The target was a protein from Desulfotignum annotated as pancreas/duodenum homeobox protein 1, and the sequence used may represent a single domain of it. Its binding site was a largely hydrophobic surface formed by helices and neighbouring loops, with a few charged side chains.

Target sequence: MNQNALKSIFTRDFCDTLLPPHTSDRFFEALYGDVSEGAYDIRLECLSVKPETVELGFHLIQRPGKCLVCSLTHGLPKVFARHPLIDIKGMVQKIKDVGVPVKDWRLGHTNEKNNTLHVIPFYLDMATP

The starting design was a 63-residue minibinder that met this site with two helices: GEEEEEEEELLIVIIELLEILKDMLAYLRKEREKDISEEIISQLKRDIRLLERNIREMRRRRA

Modelled complex:
Amino acid sequence: MNQNALKSIFTRDFCDTLLPPHTSDRFFEALYGDVSEGAYDIRLECLSVKPETVELGFHLIQRPGKCLVCSLTHGLPKVFARHPLIDIKGMVQKIKDVGVPVKDWRLGHTNEKNNTLHVIPFYLDMATP
Amino acid sequence: GEEEEEEEELLIVIIELLEILKDMLAYLRKEREKDISEEIISQLKRDIRLLERNIREMRRRRA
């Protein structure tokens, strides 16, 4: 699948279908038993599209009055990889269902872009003929 | 069934995160020469307490 076709699939709306923004509240309710203890929102965004690899990102966005830098986001990739509410396997299946030839996936290390934004890379490796 | 398997997976994930936070706290306490914010330490301790409480409650429901 060419790069322009991939870009047309990985829109903001599609990424929000893969990870609904309200998942953040469910994530913290499950984790702490209290949504108000959550320090960030979790949004999926497309970071780059290349012929053999699509890079998505779990954007961890500081909530008002909270401290994102106080949170251990560098430990989160290991947690996200098997978290039932993030459900990466389900995301990958939905991506395949719209015709994207995903061969494999992996998470990268958390990138601290600034004090209010951390990003966990989520790579999709494409199957090629 | 499926709800029970999802709750077991969630418990495993919460325990794993708890261990990561405890390791970070131990590391930060040992690094005397590093710039350590009291706010970060305080929030980390709070997060650990919340996870421990939730784990106890989840285990109690399963017993």

On the target, the site took in a helical stretch carrying A30, L31 and Y32, the nearby acidic E37, a segment containing C67, C70, S71 and L72, and a helix running through L76, V79 and R82 into a loop at H83 and P84. All structures and outcomes described here were computed rather than measured, so they are plausible predictions that remain untested. Each mutant was made from the best design so far, called the incumbent, and compared with it. Substitutions always refer to the binder.

The first mutant carried L50F in helix 2, where the leucine lay against target Y32 and E37. The modelled interface deteriorated sharply, and the starting design remained the incumbent. The mutant could not be placed on the target with confidence, so there were no new contacts to read. A rigid phenyl ring probably needed more room than was available beside Y32.

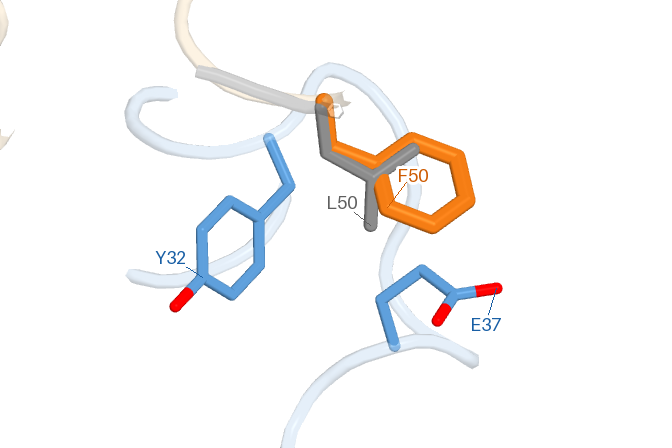
L50F near target Y32 and E37, with the old side chain in gray, the new one in orange and the target's residues in blue. The close-ups each come from a single predicted structure, whose polar contacts are dashed; a bond that most other predictions lack is treated as absent in the text.

Next, L10I in helix 1 was paired with E39R in helix 2. The leucine had touched target A30, and the glutamate had rested on target C70. The modelled interface improved, and both substitutions were carried forward. I10 kept the contact with A30 and also reached target P84, while R39 lay along target C67 as well as C70. The branched isoleucine and the long arginine may each have covered more surface, but neither was tested alone, so the gain belonged to the pair.

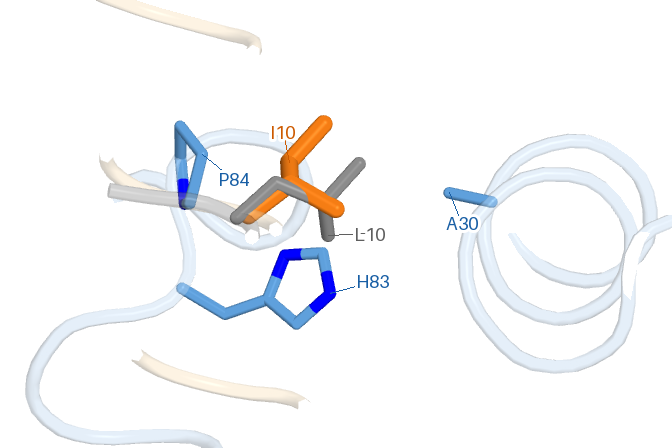
L10I with target A30, H83 and P84.

I14R and L51Y were then made together. Binder I14 in helix 1 had contacted target L31, and binder L51 in helix 2 had contacted both L31 and Y32. The result was a large deterioration of the modelled interface, and the pair was dropped. No reliable pose emerged. Placing a charge against the hydrophobic L31 could have been costly, as could crowding it with a tyrosine, and the two effects could not be separated.

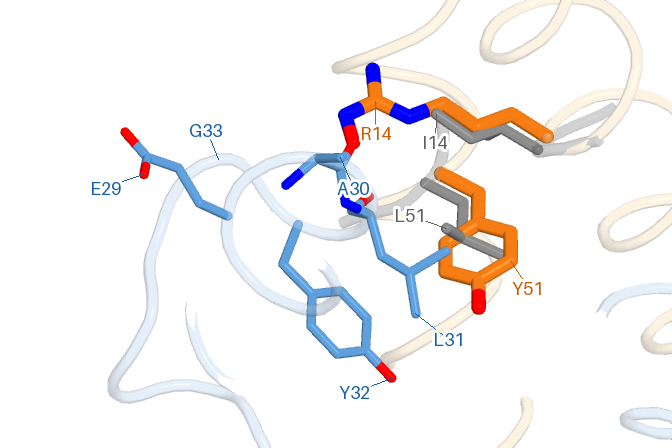
I14R and L51Y beside the target stretch from E29 to G33.

Another mutant combined E16R and L28F, both in helix 1. In the incumbent, binder E16 formed a salt bridge with target R82, whereas binder L28 had no consistent contact with the target. Here the modelled interface deteriorated severely, leaving the binder without a well-defined position. Reversing the charge opposite R82 would be expected to turn attraction into repulsion, although the larger ring at position 28 may also have done harm.

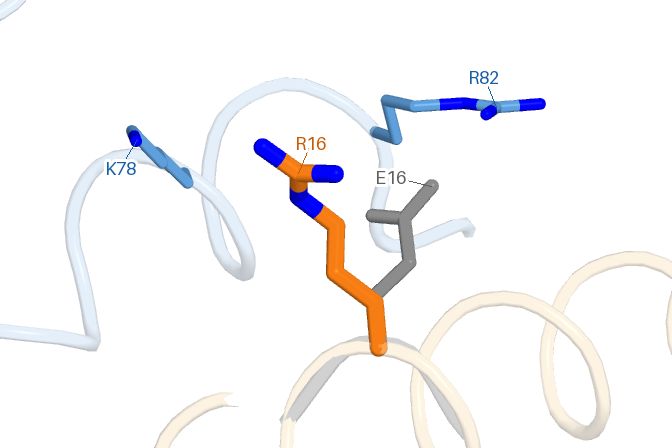
E16R with target K78 and R82.

The single substitution N54F replaced a helix 2 asparagine that hydrogen-bonded to the backbone of target A30 and L31 and leaned on Y32. The modelled interface deteriorated greatly, and no dependable arrangement of the complex was found. A phenylalanine side chain cannot make those hydrogen bonds. Because backbone groups have little freedom to move, bonds to them can fix a binder's position precisely, and the small amide probably served as such an anchor.

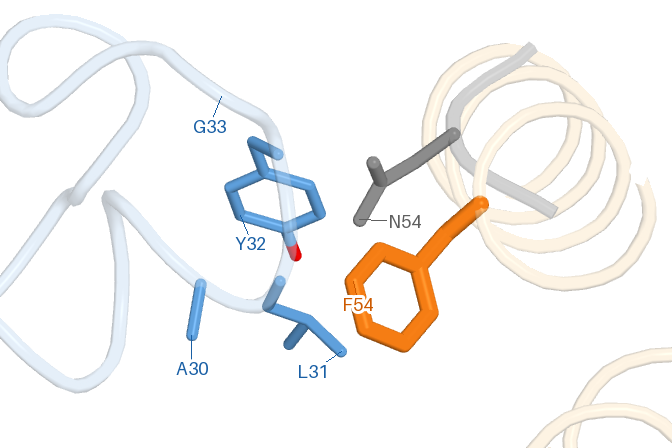
N54F with target A30, L31, Y32 and G33.

R39Y and L50N changed two sites in helix 2, the arginine lying on target C67 and C70 and the leucine on target Y32 and E37. The modelled interface was essentially unchanged, so the incumbent stayed. Y39 touched the same cysteines, and N50 kept the leucine's neighbours while adding a hydrogen bond to E37. Unless opposing effects cancelled, position 50 could accept a compact polar residue. The new bond may only have repaid the cost of taking those polar groups out of water.

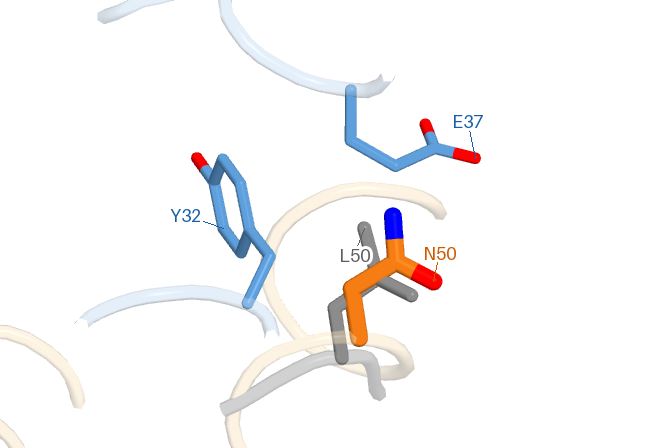
L50N with target Y32 and E37.

The following mutant joined R39K to N54M, altering the arginine on target C67 and C70 and the asparagine bonded to the backbone of target A30 and L31. A steep deterioration of the modelled interface followed, with no trustworthy pose. Lysine preserves the charge and much of the reach of arginine, whereas methionine lacks the amide of asparagine. Together with N54F, this made position 54 the likelier cause, though the mutant did not isolate it.

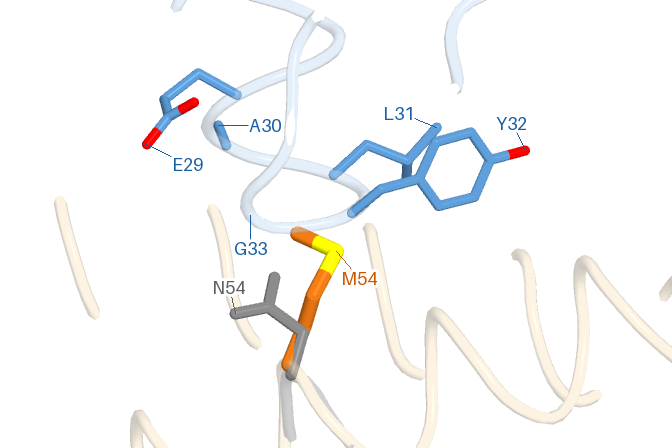
N54M, laid onto the incumbent's pose, with target residues E29 to G33.

L17R was tried alongside N54I. Binder L17 in helix 1 had sat against target L31 and V79, and binder N54 again started from its backbone hydrogen bonds and its contact with target Y32. The modelled interface deteriorated heavily, and the binder's placement became uncertain. Either change could have been responsible, since isoleucine offers no side-chain hydrogen bonds and arginine would have brought a charge onto a nonpolar patch.

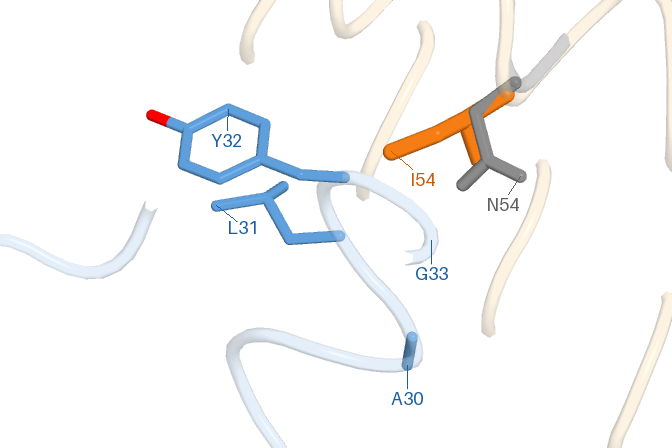
N54I, laid onto the incumbent's pose, with target A30, L31, Y32 and G33.

L50W and L51A enlarged one helix 2 leucine and shortened its neighbour. The former had touched target Y32 and E37, the latter target L31 and Y32. With these changes the modelled interface deteriorated drastically, and no contacts could be assigned with confidence. Tryptophan may have met the same lack of space suggested by L50F, while alanine would have removed much of the hydrophobic cover over L31 and Y32.

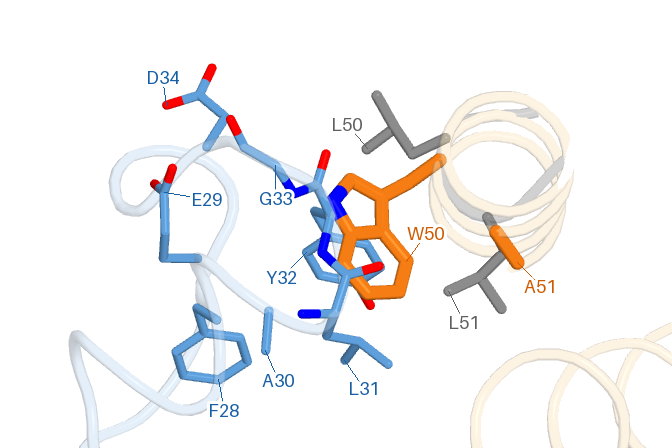
L50W and L51A, laid onto the incumbent's pose, with target residues F28 to D34.

E16N, made alone, exchanged the glutamate that paired with target R82 for a shorter, neutral amide. The modelled interface deteriorated, and the glutamate was retained. N16 only grazed R82, and elsewhere binder R39 lost its contact with target C67. Loss of the salt bridge was the simplest explanation, consistent with the earlier mutant that included a positive charge at this position.

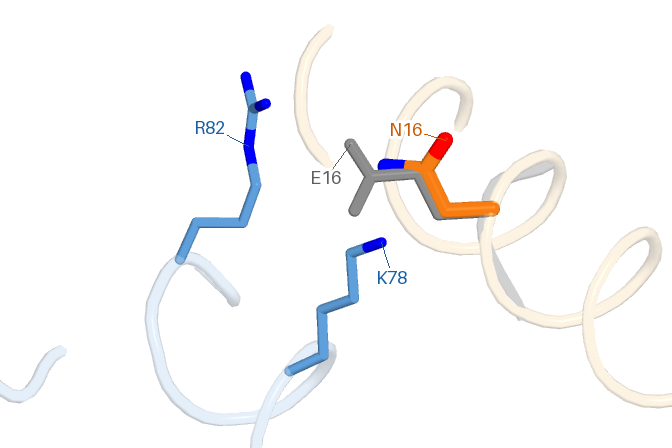
E16N with target K78 and R82.

I14T put a smaller, more polar residue in place of the helix 1 isoleucine that rested on target L31. This improved the modelled interface, and the mutant became the incumbent. T14 made only glancing contact with target A30 and L31, and binder V13 no longer pressed on target V79. These contacts did not explain the gain, although a smaller side chain may have eased crowding near L31.

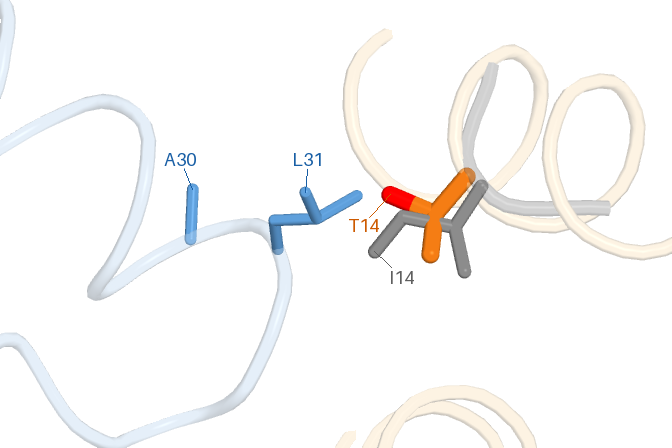
I14T with target A30 and L31.

On that background, L17Y replaced the leucine lying against target L31 and V79. The modelled interface improved, and the tyrosine was kept. Y17 preserved both contacts and extended to target L76. Its ring probably filled this hydrophobic part of the site more completely, providing extra reach without the charge that arginine had brought to the same position.

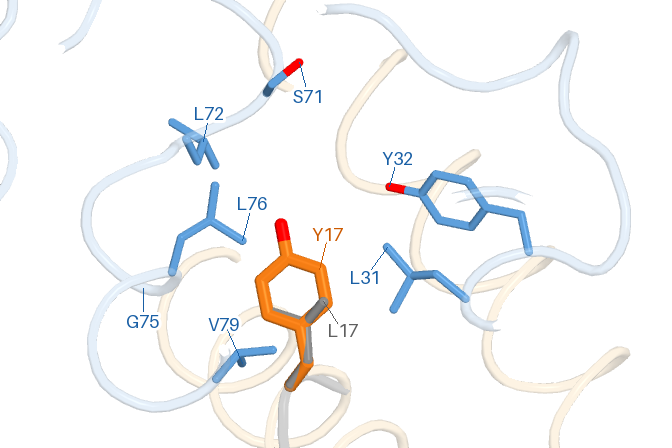
L17Y among target L31, Y32, S71, L72, G75, L76 and V79.

L28Y introduced a tyrosine farther along helix 1, where the leucine had no lasting contact with the target. The modelled interface deteriorated sharply, and the substitution was discarded. Y28 did reach target L72, but binder R39 came away from target C67 and binder I40 from target C70. The ring may have displaced the start of helix 2 from the cysteines, gaining a contact at the expense of established ones. This also suggested that L28F could have contributed to the earlier result with E16R.

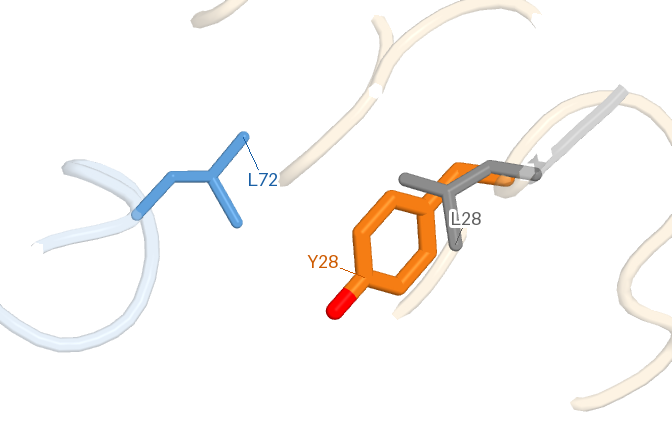
L28Y with target L72.

The next mutant carried E9F and I10L, the latter restoring the starting residue. Binder E9 had formed a salt bridge with target R82, and both old side chains had touched target P84. The modelled interface deteriorated, so neither change was adopted. F9 stayed on P84 without the salt bridge, L10 touched target P84 and L85, and binder I20 gained a contact with target G75. The added nonpolar contact evidently did not help, but the cost could have come from the ring, the lost charge or the altered branching at position 10.

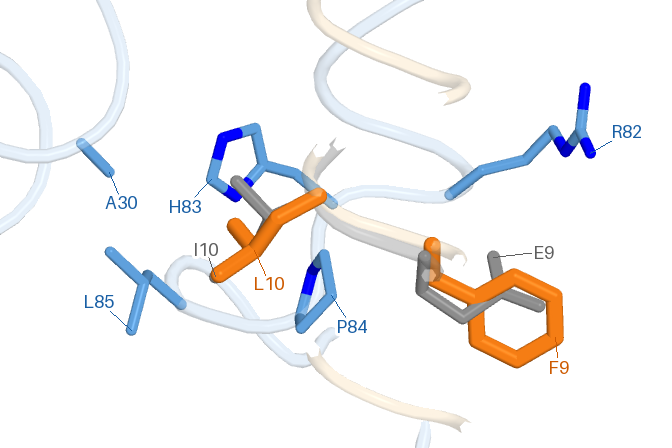
E9F and I10L with target A30, R82, H83, P84 and L85.

E9R alone reversed the charge of that same glutamate, which paired with target R82 and lay on P84. The modelled interface held about level, and the incumbent was unchanged. R9 kept the P84 contact and lost the salt bridge. That bridge therefore appeared dispensable, perhaps because binder E16 could still partner R82 while the aliphatic part of the arginine covered the proline.

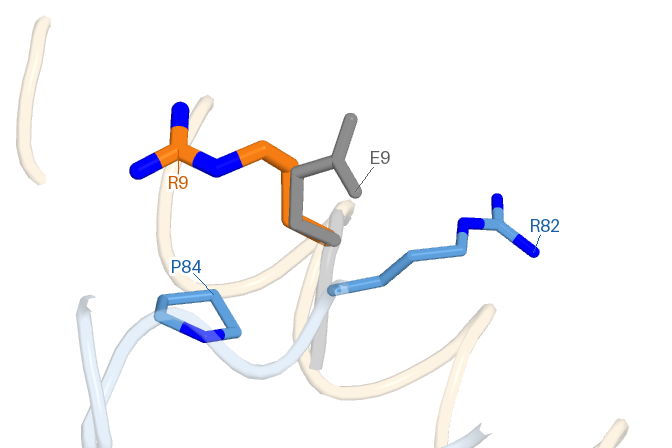
E9R with target R82 and P84.

E9R was then combined with L21K. Binder E9 still had its contacts with target R82 and P84, while binder L21 in helix 1 had no persistent partner on the target in the incumbent. The modelled interface improved, and both substitutions were carried forward. R9 again lay on P84, K21 donated a hydrogen bond to the backbone of target S71, and binder I40 gained a contact with target L72. Since E9R alone had made little difference, the lysine was the likely source of the gain, its flexible chain delivering an amine to a backbone group that leucine could not bond to.

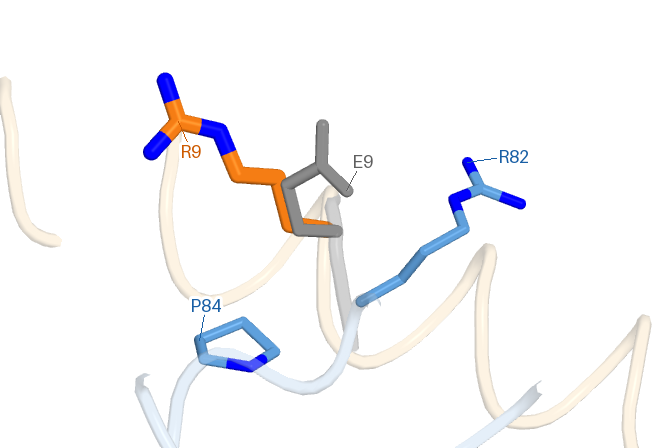
E9R, one substitution of this pair, beside target R82 and P84.

M24E and L50V altered a helix 1 methionine that touched target L72 and the helix 2 leucine on target Y32 and E37. There was no appreciable change in the modelled interface, and the pair was not kept. E24 and V50 retained their predecessors' contacts, and binder K21 gained a hydrogen bond to the backbone of L72. Meanwhile, binder D47 left Y32 and sat close to the similarly charged E37. These gains and losses may have balanced, and the result again suggested that position 50 tolerated a compact side chain.

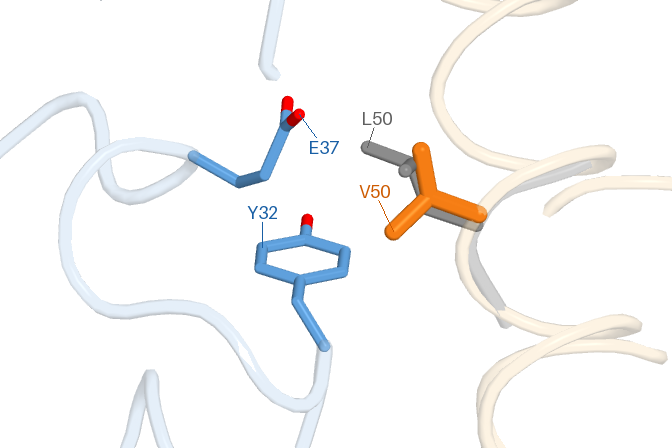
L50V with target Y32 and E37.

L44K placed a lysine in helix 2 where leucine had lain against target L72. The modelled interface deteriorated greatly. K44 still touched L72 and even formed a hydrogen bond to the backbone of target C70, but binder I40 lost its hold on L72. The charge probably disrupted the hydrophobic cluster around that target leucine, at a cost the new bond could not repay, and binder L44 was retained.

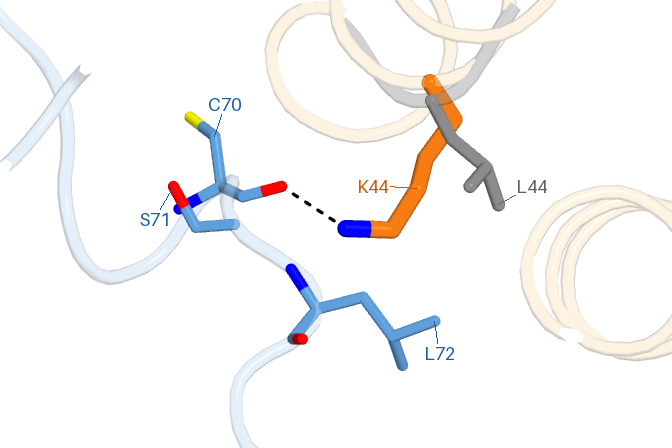
L44K with target C70, S71 and L72.

D47A trimmed the helix 2 aspartate that rested on target Y32. The modelled interface stayed much as it was, and so the incumbent stood. A47 scarcely reached Y32. Either the aspartate's contact contributed little, or its loss was offset by removing a negative charge from the neighbourhood of target E37.

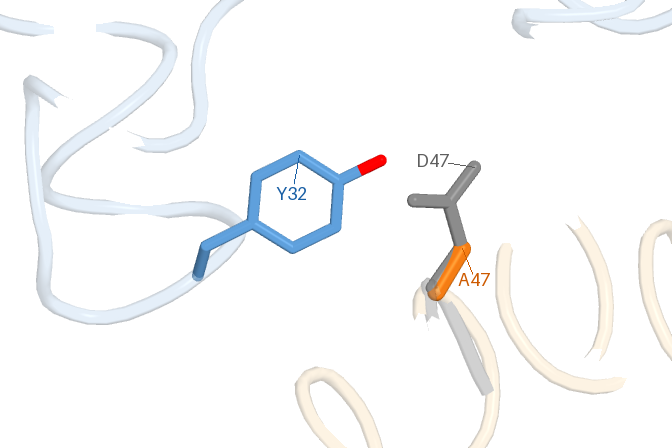
D47A with target Y32.

The best design overall was the incumbent that carried E9R, L10I, I14T, L17Y, L21K and E39R. Its modelled interface had improved greatly over that of the starting design and was predicted with confidence.

Final sequence: GEEEEEEERILIVTIEYLEIKKDMLAYLRKEREKDISERIISQLKRDIRLLERNIREMRRRRA

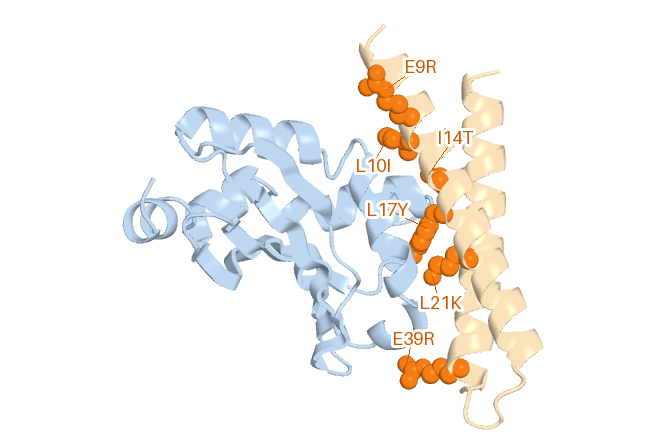
The whole final complex, with the target in pale blue, the binder in pale orange and the side chains that differ from the start as orange spheres.

Taken together, the predictions favored a binder that covered target L31 and Y32 with well-fitted hydrophobic side chains and anchored itself to the adjacent backbone. That meant tyrosine at binder position 17, spanning target L31, L76 and V79, leucine at 51, and asparagine at 54 for hydrogen bonds to the backbone of target A30 and L31. Threonine was preferred to isoleucine at 14, and position 50 suited a compact residue such as leucine, valine or asparagine. Around target C67 to L72, the favored design had nonpolar residues at binder positions 40 and 44, a lysine at 21 to reach the backbone of target S71, and a large side chain at 39 across the cysteines. Near target R82 and P84, it had glutamate at binder position 16 for the salt bridge, with I10 and V13 supplying nonpolar contact, while position 9 accepted either charge.

The predictions disfavored aromatic rings at binder positions 28 and 50, lysine at 44, and loss of the amide at 54 or the acid at 16. Arginine at 14 or 17 and replacements of binder L51 also looked risky, although these were seen only alongside other substitutions. An added contact or hydrogen bond was not enough by itself to improve the modelled interface, particularly when it came at the expense of existing hydrophobic packing.